Interviewer: The target is an AbrB/MazE/SpoVT family DNA-binding domain-containing protein from Nitrososphaerota, or one domain of it: MPKAVSVTKKIGKTFKQYGRVTIPQKMLKHSKRREVTVVLEDMRYVFEADKYGRIYLPPEIRQRVEDMQVIEVATSDGNVLVKFKRF

The starting binder is an antibody Fv: VH: QVQLKQSGPGLVAPSQSLSITCTVSGFSLTDSEVSWVRQPPGKGLEWLGVIWGSGSTYYNSALKSRLTISKDNSKSQVFLKMNSLQSEDTARYYCASALDEDVEMEYWGQGTSVTVSA VL: DVLMTQSPLSLPVSLGDQASISCRSSQSLLDDDGKAYLEWYLQKPGQSPKLLIYKVSDRFSGVPNRFSGSGSGTDFTLKISRVEAEDLGVYYCFQTLQYPYTFGGGTKLEIK

Predicted complex (target, then binder):
């Protein structure tokens, strides 16, 4: 039974400017079609990671998380989830 | 053997459209990206954009409004279209791809010379 | 966009010399996976570009070990320990961290 695994990342200037989130390749290895789900409140957005494991969030999504400090990347049941947290 | 073969050279009148075909062999377009790069005469390389195996595209910011990259997976063909050509679009246009996951442009087409003149 | 600046624009050498080519990026090419995303290409006269180096310092298959890449963050160097005639041409650095991907302006390695 695969265990939920997570890593956390601080939100910095590069995310605010470009919306880039790099997903560990070992998490993407088990994800269908290299899909990553970004979870915001009760909304879900699906992105495809590039060959280097990156997703790029558009400005409107970045704006919704502009006051958050941490990005959590986790696996759950073969899915890769990205969540945003305050301190 | 991986090969990328491009359509022949073109002379294009100003304000018209450019179309170039890149035909690939030795790999499947569903599994690999194809990039486009151009080089004006005597000048450097300029990245134009990329199409992913999935069909997702990303473009040079300055050219985005005039560029379309598309493909036909079953024919192993990738297409570059650029609208509203001007003299500064005169260049050699390349397609490129990689099978190696760590690099962007391992294999290159021979290039297509495009001249935009009256 | 990430601006890539190369120097010198032209580098005259004698065969057998060591050559050193500089590339600077307007922002760090280091991602949070611990890897930096910088490639080097050589374009010989009348040919398509050819990949030499990826991820700053890794030589691509078939590239002679007289080519070496180094650097960190925003400053990168390509060195050729003993220039041969087949090395002449234009060298381009290329960043693959942030769309749109961008080339440096090129450095022409030519005979003195």
């Amino acid at each position: 039974m695969p265990k939920a695994v997570s890593v956390t990342k601080k939100i910095g200037k590069t995310f605010k400017q470009y919306g880039r989130v790099t997903i560990p390749q070992k998490m993407l290895k088990h994800s269908k079609r290299r899909e990553v789900t970004v979870v915001l409140e009760d909304m879900r957005y699906v992105f495809e990671a590039d060959k280097y494991g990156r997703i790029y969030l558009p400005p409107e999504i970045r704006q919704r998380v502009e006051d958050m400090q941490v990005i959590e990347v986790a696996t759950s049941d073969g899915n890769v989830l990205v969540k945003f947290k305050r301190f | 053997q991986v090969q990328l073969k491009q359509s022949g050279p073109g002379l294009v009148a100003p304000s018209q459209s450019l179309s170039i075909t890149c035909t690939v062999s030795g790999f499947s377009l569903t599994d690999s990206e194809v990039s486009w790069v151009r080089q004006p005469p005597g000048k450097g390389l300029e990245w134009l954009g990329v199409i992913w195996g999935s069909g997702s595209t990303y473009y040079n910011s300055a050219l985005k409004s005039r560029l379309t990259i598309s493909k036909d997976n079953s024919k192993s063909q990738v297409f570059l279209k650029m609208n509203s050509l001007q003299s500064e679009d005169t260049a050699r246009y390349y397609c490129a791809s990689a099978l190696d996951e760590d690099v962007e442009m391992e294999y290159w087409g021979q290039g297509t010379s495009v001249t935009v003149s009256a | 966009d990430v601006l890539m600046t190369q120097s010198p624009l032209s580098l005259p050498v004698s065969l057998g010399d060591q050559a050193s080519i500089s590339c600077r990026s307007s922002q760090s090419l280091l991602d949070d996976d611990g890897k930096a995303y910088l490639e080097w290409y050589l374009q010989k006269p009348g040919q398509s570009p050819k990949l030499l180096i990826y991820k700053v310092s890794d030589r691509f298959s078939g590239v002679p070990n007289r080519f070496s890449g180094s650097g960190s963050g925003t400053d990168f160097t390509l060195k050729i320990s003993r220039v041969e005639a087949e090395d002449l041409g234009v060298y381009y650095c290329f960043q693959t961290l942030q769309y749109p991907y961008t080339f440096g302006g090129g450095t022409k390695l030519e005979i003195k």

Where do they meet?

Designer: Every structure and binding outcome here is computed rather than measured. H: and L: mark the binder's heavy and light chains, each numbered sequentially, and target residues have no prefix.

The light chain meets strand residues Lys9, Arg20, Thr22, Arg54 and Tyr56, plus Tyr18 on a helix. The heavy chain meets Glu48 and the loop from Ala49 to Tyr52.

Interviewer: Would L:L97T disrupt binding to the target?

Designer: Yes, predicted binding is severely disrupted. In CDR-L3, L:Leu97 rests against Arg20 and makes backbone hydrogen bonds to Arg54 and Tyr56. With threonine, no reliable pose emerges. Since threonine can make the same backbone bonds, the likelier problem is a polar hydroxyl where a nonpolar side chain sat.

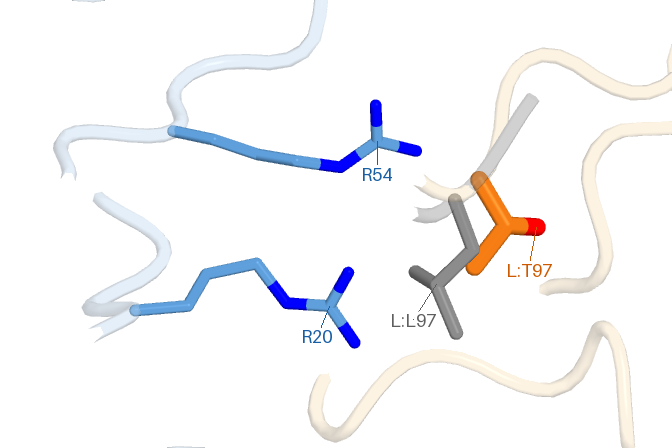
L:L97T beside target Arg20 and Arg54, with the old side chain gray, the new one orange and target residues blue. Dashes in these pictures mark polar contacts in a single prediction; some don't hold up in repeat predictions, and the text doesn't count them.

Interviewer: Does H:D102E + L:Y99F improve binding?

Designer: No, it is predicted to make binding worse. In CDR-H3, H:Glu102 only grazes Tyr52, as the aspartate did, while L:Phe99 keeps the tyrosine's packing against Tyr56. Tyr52 gains packing from L:Thr96 and loses it from H:Glu104. These small shifts don't clearly explain the decline.

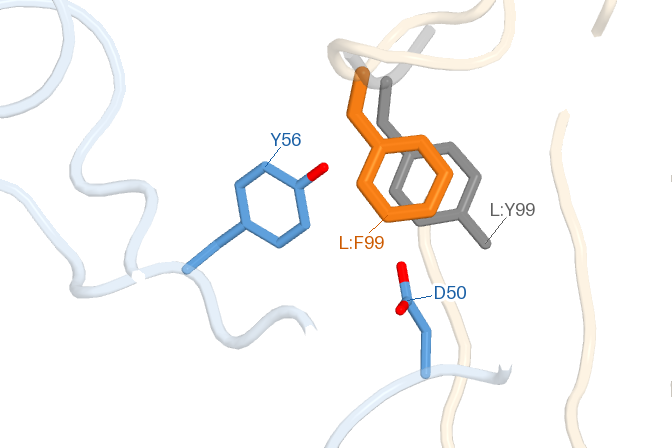
L:Y99F with target Asp50 and Tyr56.

Interviewer: How's binding affected by H:A98L + H:E101T?

Designer: Very negatively, in the prediction. Both original CDR-H3 residues just brush Lys51, and H:Glu101 also brushes Tyr52, yet the variant has no dependable placement. Added bulk or lost charge may reshape the loop, but such light contacts leave the cause open.

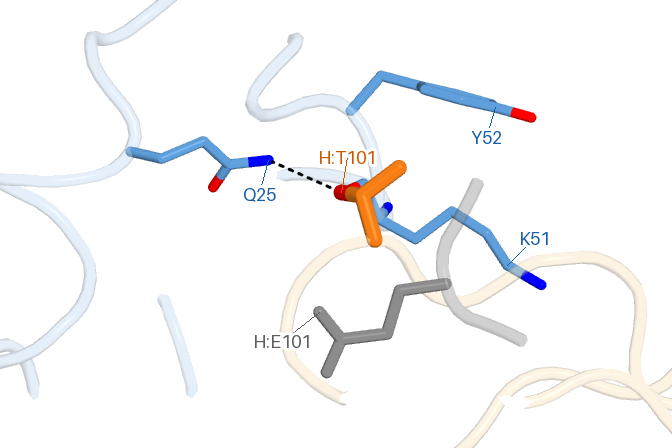
H:E101T with target Gln25, Lys51 and Tyr52.

Interviewer: Would H:E33W disrupt binding?

Designer: Yes, modelled binding falls sharply. H:Glu33 in CDR-H1 makes only slight contact with Lys51, but with tryptophan the complex becomes uncertain. An acid plausibly suits the space beside that lysine, whereas a large ring may crowd it.

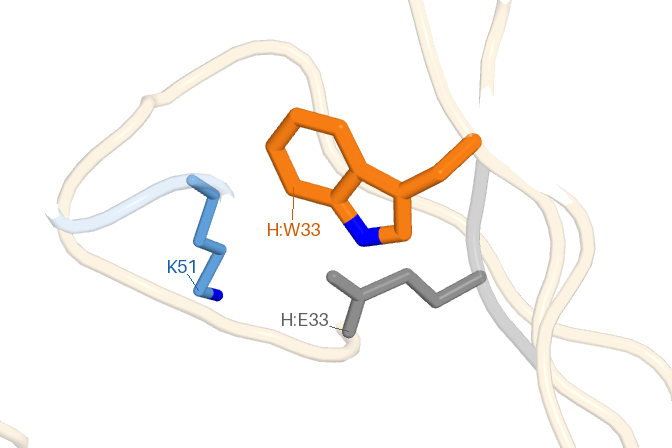
H:E33W with target Lys51.

Interviewer: Does H:E104M + L:D32Y improve binding?

Designer: No, the prediction is far worse. H:Glu104 lies against Tyr52 and hydrogen-bonds to it, while L:Asp32 in CDR-L1 forms a salt bridge with Lys9. Both acids go, and no convincing pose remains. Tyrosine cannot replace a salt bridge, though this trial doesn't separate the edits.

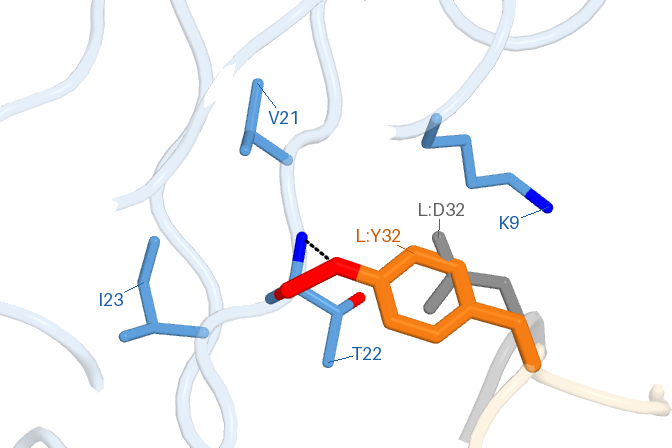
L:D32Y with target Lys9, Val21, Thr22 and Ile23.

Interviewer: How's binding affected by L:D31K?

Designer: Negatively, by a large predicted margin. L:Asp31 forms salt bridges with Arg20 and Arg54, and both touches and hydrogen-bonds to Thr22. Lysine would bring a positive charge up to those arginines, so repulsion probably explains why the variant finds no settled position.

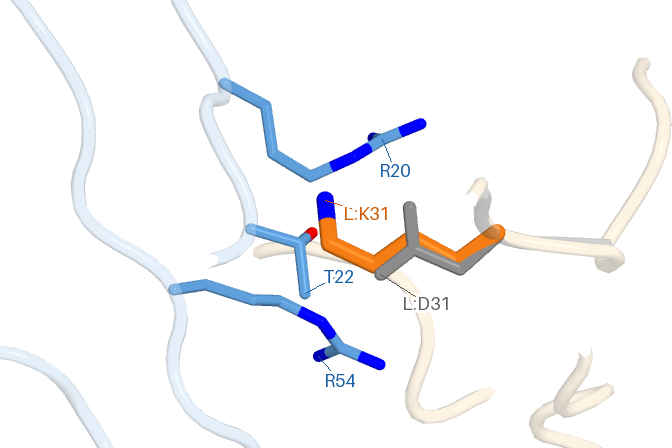
L:D31K laid onto the earlier design's pose, with target Arg20, Thr22 and Arg54.

Interviewer: Would L:D32R + L:Q98Y disrupt binding?

Designer: Yes, severe disruption is expected. L:Asp32's attraction to Lys9 would become repulsion. L:Gln98 leans on Tyr18 and hydrogen-bonds to Arg20, a fit that a stiffer tyrosine may not reproduce. The resulting pose is unreliable, and either edit could be responsible.

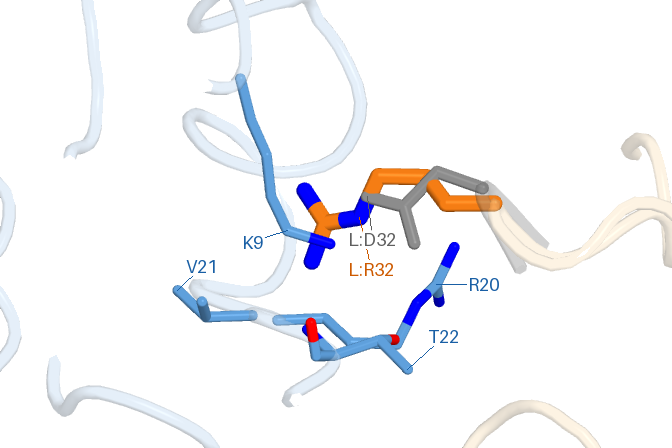
L:D32R laid onto the earlier design's pose, with target Lys9, Arg20, Val21 and Thr22.

Interviewer: Does H:E33F + H:V103I improve binding?

Designer: No, computed binding is much worse. H:Glu33 sits at the edge of Lys51, and H:Val103 makes a backbone hydrogen bond to that lysine. Isoleucine could keep such a bond, yet the variant cannot be placed confidently. Given H:E33W, I suspect the aromatic ring, although isoleucine may contribute.

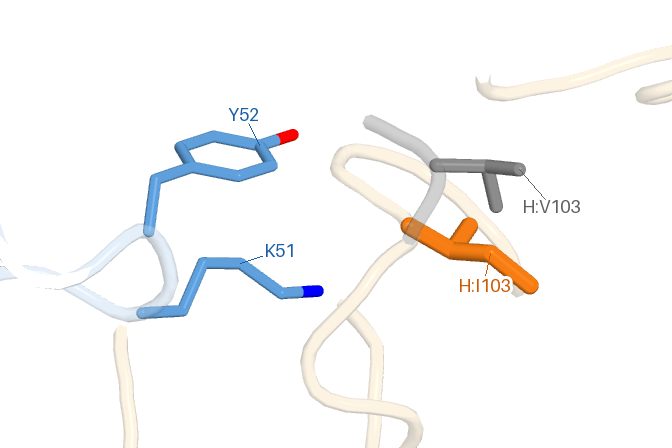
H:V103I with target Lys51 and Tyr52.

Interviewer: How's binding affected by L:D31F?

Designer: It is predicted to suffer greatly. Phenylalanine offers neither the salt bridges to Arg20 and Arg54 nor the hydrogen bond to Thr22, and no clear pose appears. With a neutral ring and a positive side chain both faring badly, the small acid itself seems to matter.

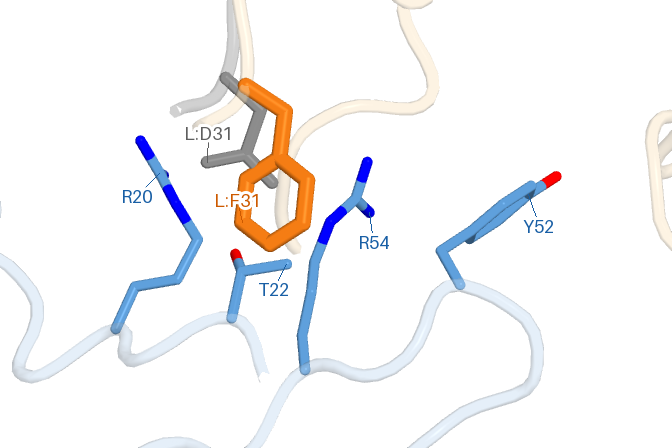
L:D31F laid onto the earlier design's pose, with target Arg20, Thr22, Tyr52 and Arg54.

Interviewer: Would L:Y37G + L:Y99F disrupt binding?

Designer: Yes, badly, according to the prediction. L:Tyr37 packs against Tyr52 and L:Tyr99 against Tyr56, but the variant has no trustworthy arrangement. Glycine removes a whole ring and may loosen CDR-L1. Phenylalanine removes only a hydroxyl, though it also featured in an earlier decline.

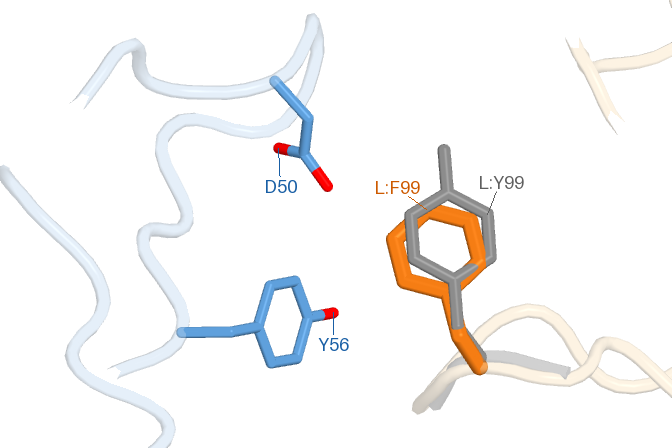
L:Y99F laid onto the earlier design's pose, with target Asp50 and Tyr56.

Interviewer: Does H:D102N + L:Y37A improve binding?

Designer: No, expected binding is far worse. Both positions face Tyr52, H:Asp102 loosely and L:Tyr37 closely, and after the edits the pose is in doubt. Shrinking L:Tyr37 again accompanies a large loss, suggesting that its ring supports Tyr52, although neither trial isolates it.

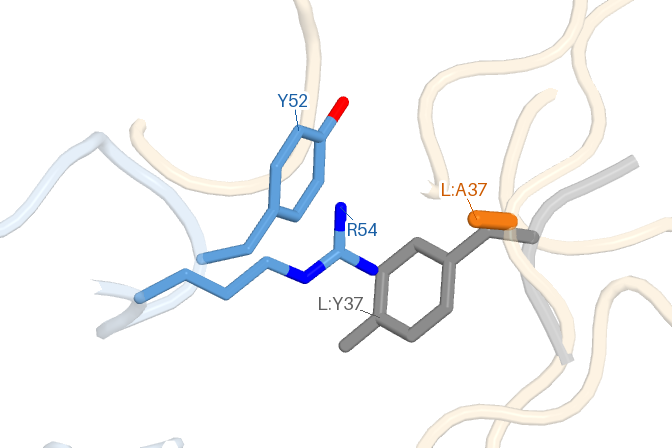
L:Y37A with target Tyr52 and Arg54.

Interviewer: How's binding affected by H:E104L + L:Q27W?

Designer: Positively, in the prediction, so this replaces the start as the working design. L:Trp27 gives up glutamine's hydrogen bond to Tyr18 but still packs there, and its broad ring may suit the helix surface. H:Leu104 loses glutamate's hydrogen bond to Tyr52 and now only skims it, so that bond looks dispensable.

Elsewhere, H:Glu33 and H:Trp52 settle against Lys51, and H:Ser54 trades its hydrogen bond to Glu48 for packing. Neither edit can take the credit alone.

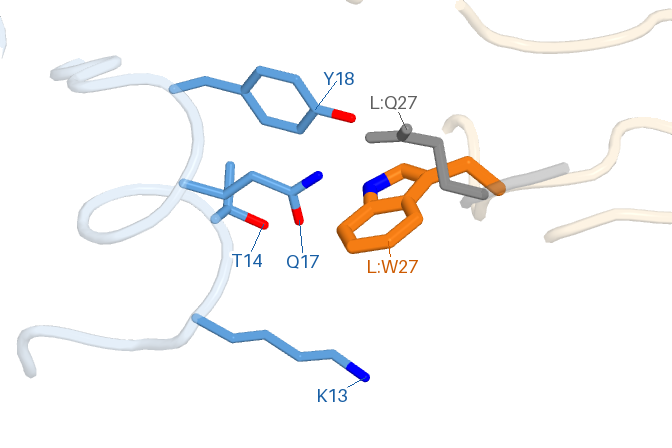
L:Q27W with target Lys13, Thr14, Gln17 and Tyr18.

Interviewer: Would H:S54Y disrupt binding?

Designer: No, it enhances predicted binding and joins the working design. In CDR-H2, serine only rested against Glu48. Tyrosine keeps that contact, reaches Arg33 and adds a backbone hydrogen bond to Glu48. H:Gly53, H:Gly55 and H:Ser56 gain backbone bonds to Glu48 too. The ring may steady the loop so that its backbone cradles the acid.

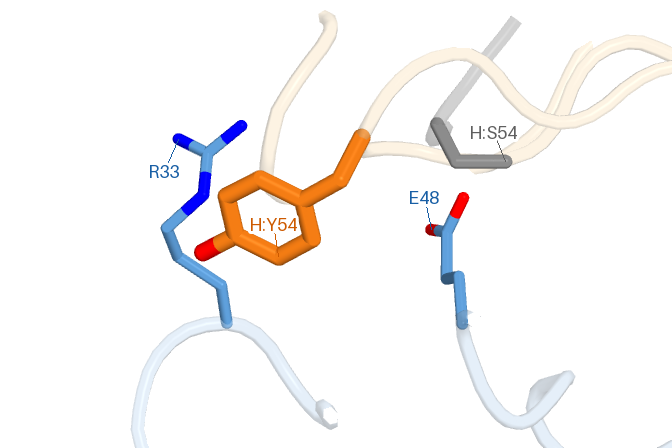
H:S54Y with target Arg33 and Glu48.

Interviewer: Does H:Y54E + H:S56K improve binding?

Designer: No, it makes modelled binding far worse. H:Glu54 loses the Arg33 packing and puts a negative charge beside Glu48. H:Lys56 holds no consistent contact, whereas serine touched and hydrogen-bonded to Glu48. The backbone bonds from H:Gly53 and H:Gly55 also disappear. Repulsion and the loss of serine plausibly undo the cradle, and new light-chain contacts with Lys9 and Arg20 don't compensate.

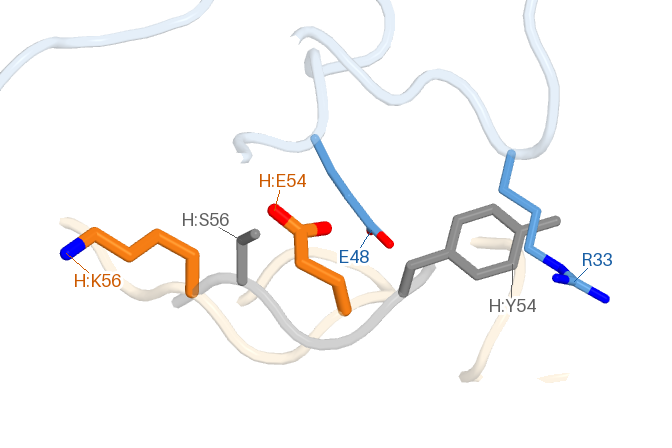
H:Y54E + H:S56K with target Arg33 and Glu48.

Interviewer: How's binding affected by H:W52L + L:L97V?

Designer: Positively, as computed, and both edits enter the working design. H:Trp52 lay against Asp50 and Lys51, while the smaller leucine lies against Glu48 and Asp50. L:Val97 shifts its packing from Arg20 to Arg54, keeps the backbone bond to Tyr56 and adds one to Arg20.

L:Leu30 also gains a backbone bond to Arg20, and L:Asp32 meets Thr22, though L:Tyr37 loses its packing with Arg54. H:Glu33 exchanges a salt bridge with Lys51 for a hydrogen bond to its backbone. Valine is shaped like threonine, which hints that polarity hurt L:L97T, but the accompanying edits limit that comparison.

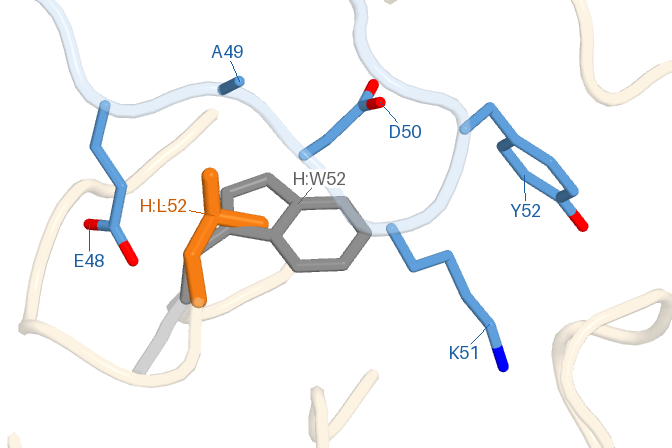
H:W52L with target Glu48, Ala49, Asp50, Lys51 and Tyr52.

Interviewer: Would H:Y54D + L:D32W disrupt binding?

Designer: Yes, predicted binding drops steeply, and the working design stands. Aspartate replaces the ring touching Arg33 and Glu48 with a charge that could repel Glu48. Tryptophan removes the acid that pairs with Lys9 and touches Thr22. Either could explain the lack of a credible pose.

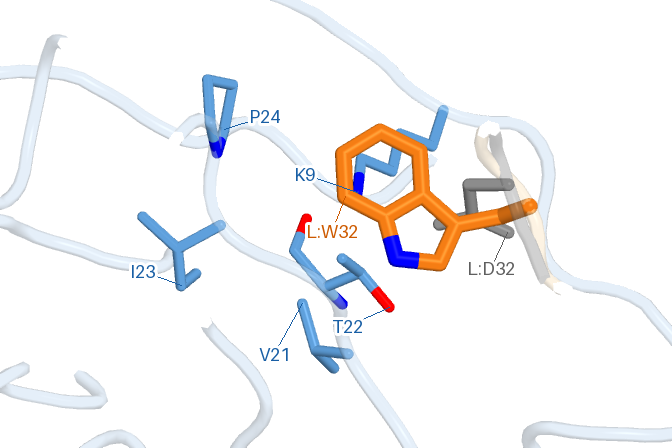
L:D32W laid onto the earlier design's pose, with target Lys9, Thr22 and nearby residues.

Interviewer: Which design comes out best?

Designer: The one carrying H:W52L + H:S54Y + H:E104L + L:Q27W + L:L97V. Its interface is confidently modelled, with predicted binding far better than at the start: VH: QVQLKQSGPGLVAPSQSLSITCTVSGFSLTDSEVSWVRQPPGKGLEWLGVILGYGSTYYNSALKSRLTISKDNSKSQVFLKMNSLQSEDTARYYCASALDEDVLMEYWGQGTSVTVSA VL: DVLMTQSPLSLPVSLGDQASISCRSSWSLLDDDGKAYLEWYLQKPGQSPKLLIYKVSDRFSGVPNRFSGSGSGTDFTLKISRVEAEDLGVYYCFQTVQYPYTFGGGTKLEIK

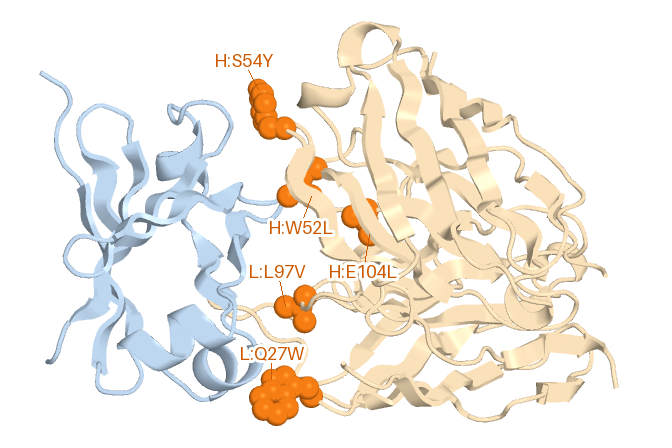
The final complex, with the target pale blue, the binder pale orange and side chains that differ from the start as orange spheres.

Interviewer: What does this target want from a binder?

Designer: The predictions favor small acids facing its basic strand residues. The clearest case is L:Asp31 against Arg20 and Arg54, with L:Asp32 against Lys9 supported only by paired edits. Around Glu48, they favor CDR-H2 backbone hydrogen bonds, an aromatic H:Tyr54 and a small, polar H:Ser56.

The best model also sets L:Trp27 against Lys13, Gln17 and Tyr18, L:Tyr37 against Tyr52, and L:Tyr99 against Tyr56, with a hydrogen bond to Asp50. Nonpolar H:Leu52 and L:Val97 supply packing, L:Gln98 hydrogen-bonds to Arg20, and CDR-L3 makes backbone bonds to the strands.

The predictions argue against a positive or aromatic replacement for L:Asp31, a ring in place of H:Glu33 beside Lys51, and threonine in place of L:Val97. Less certainly, because those edits came in pairs, they disfavor shrinking L:Tyr37 or swapping H:Tyr54 for an acid.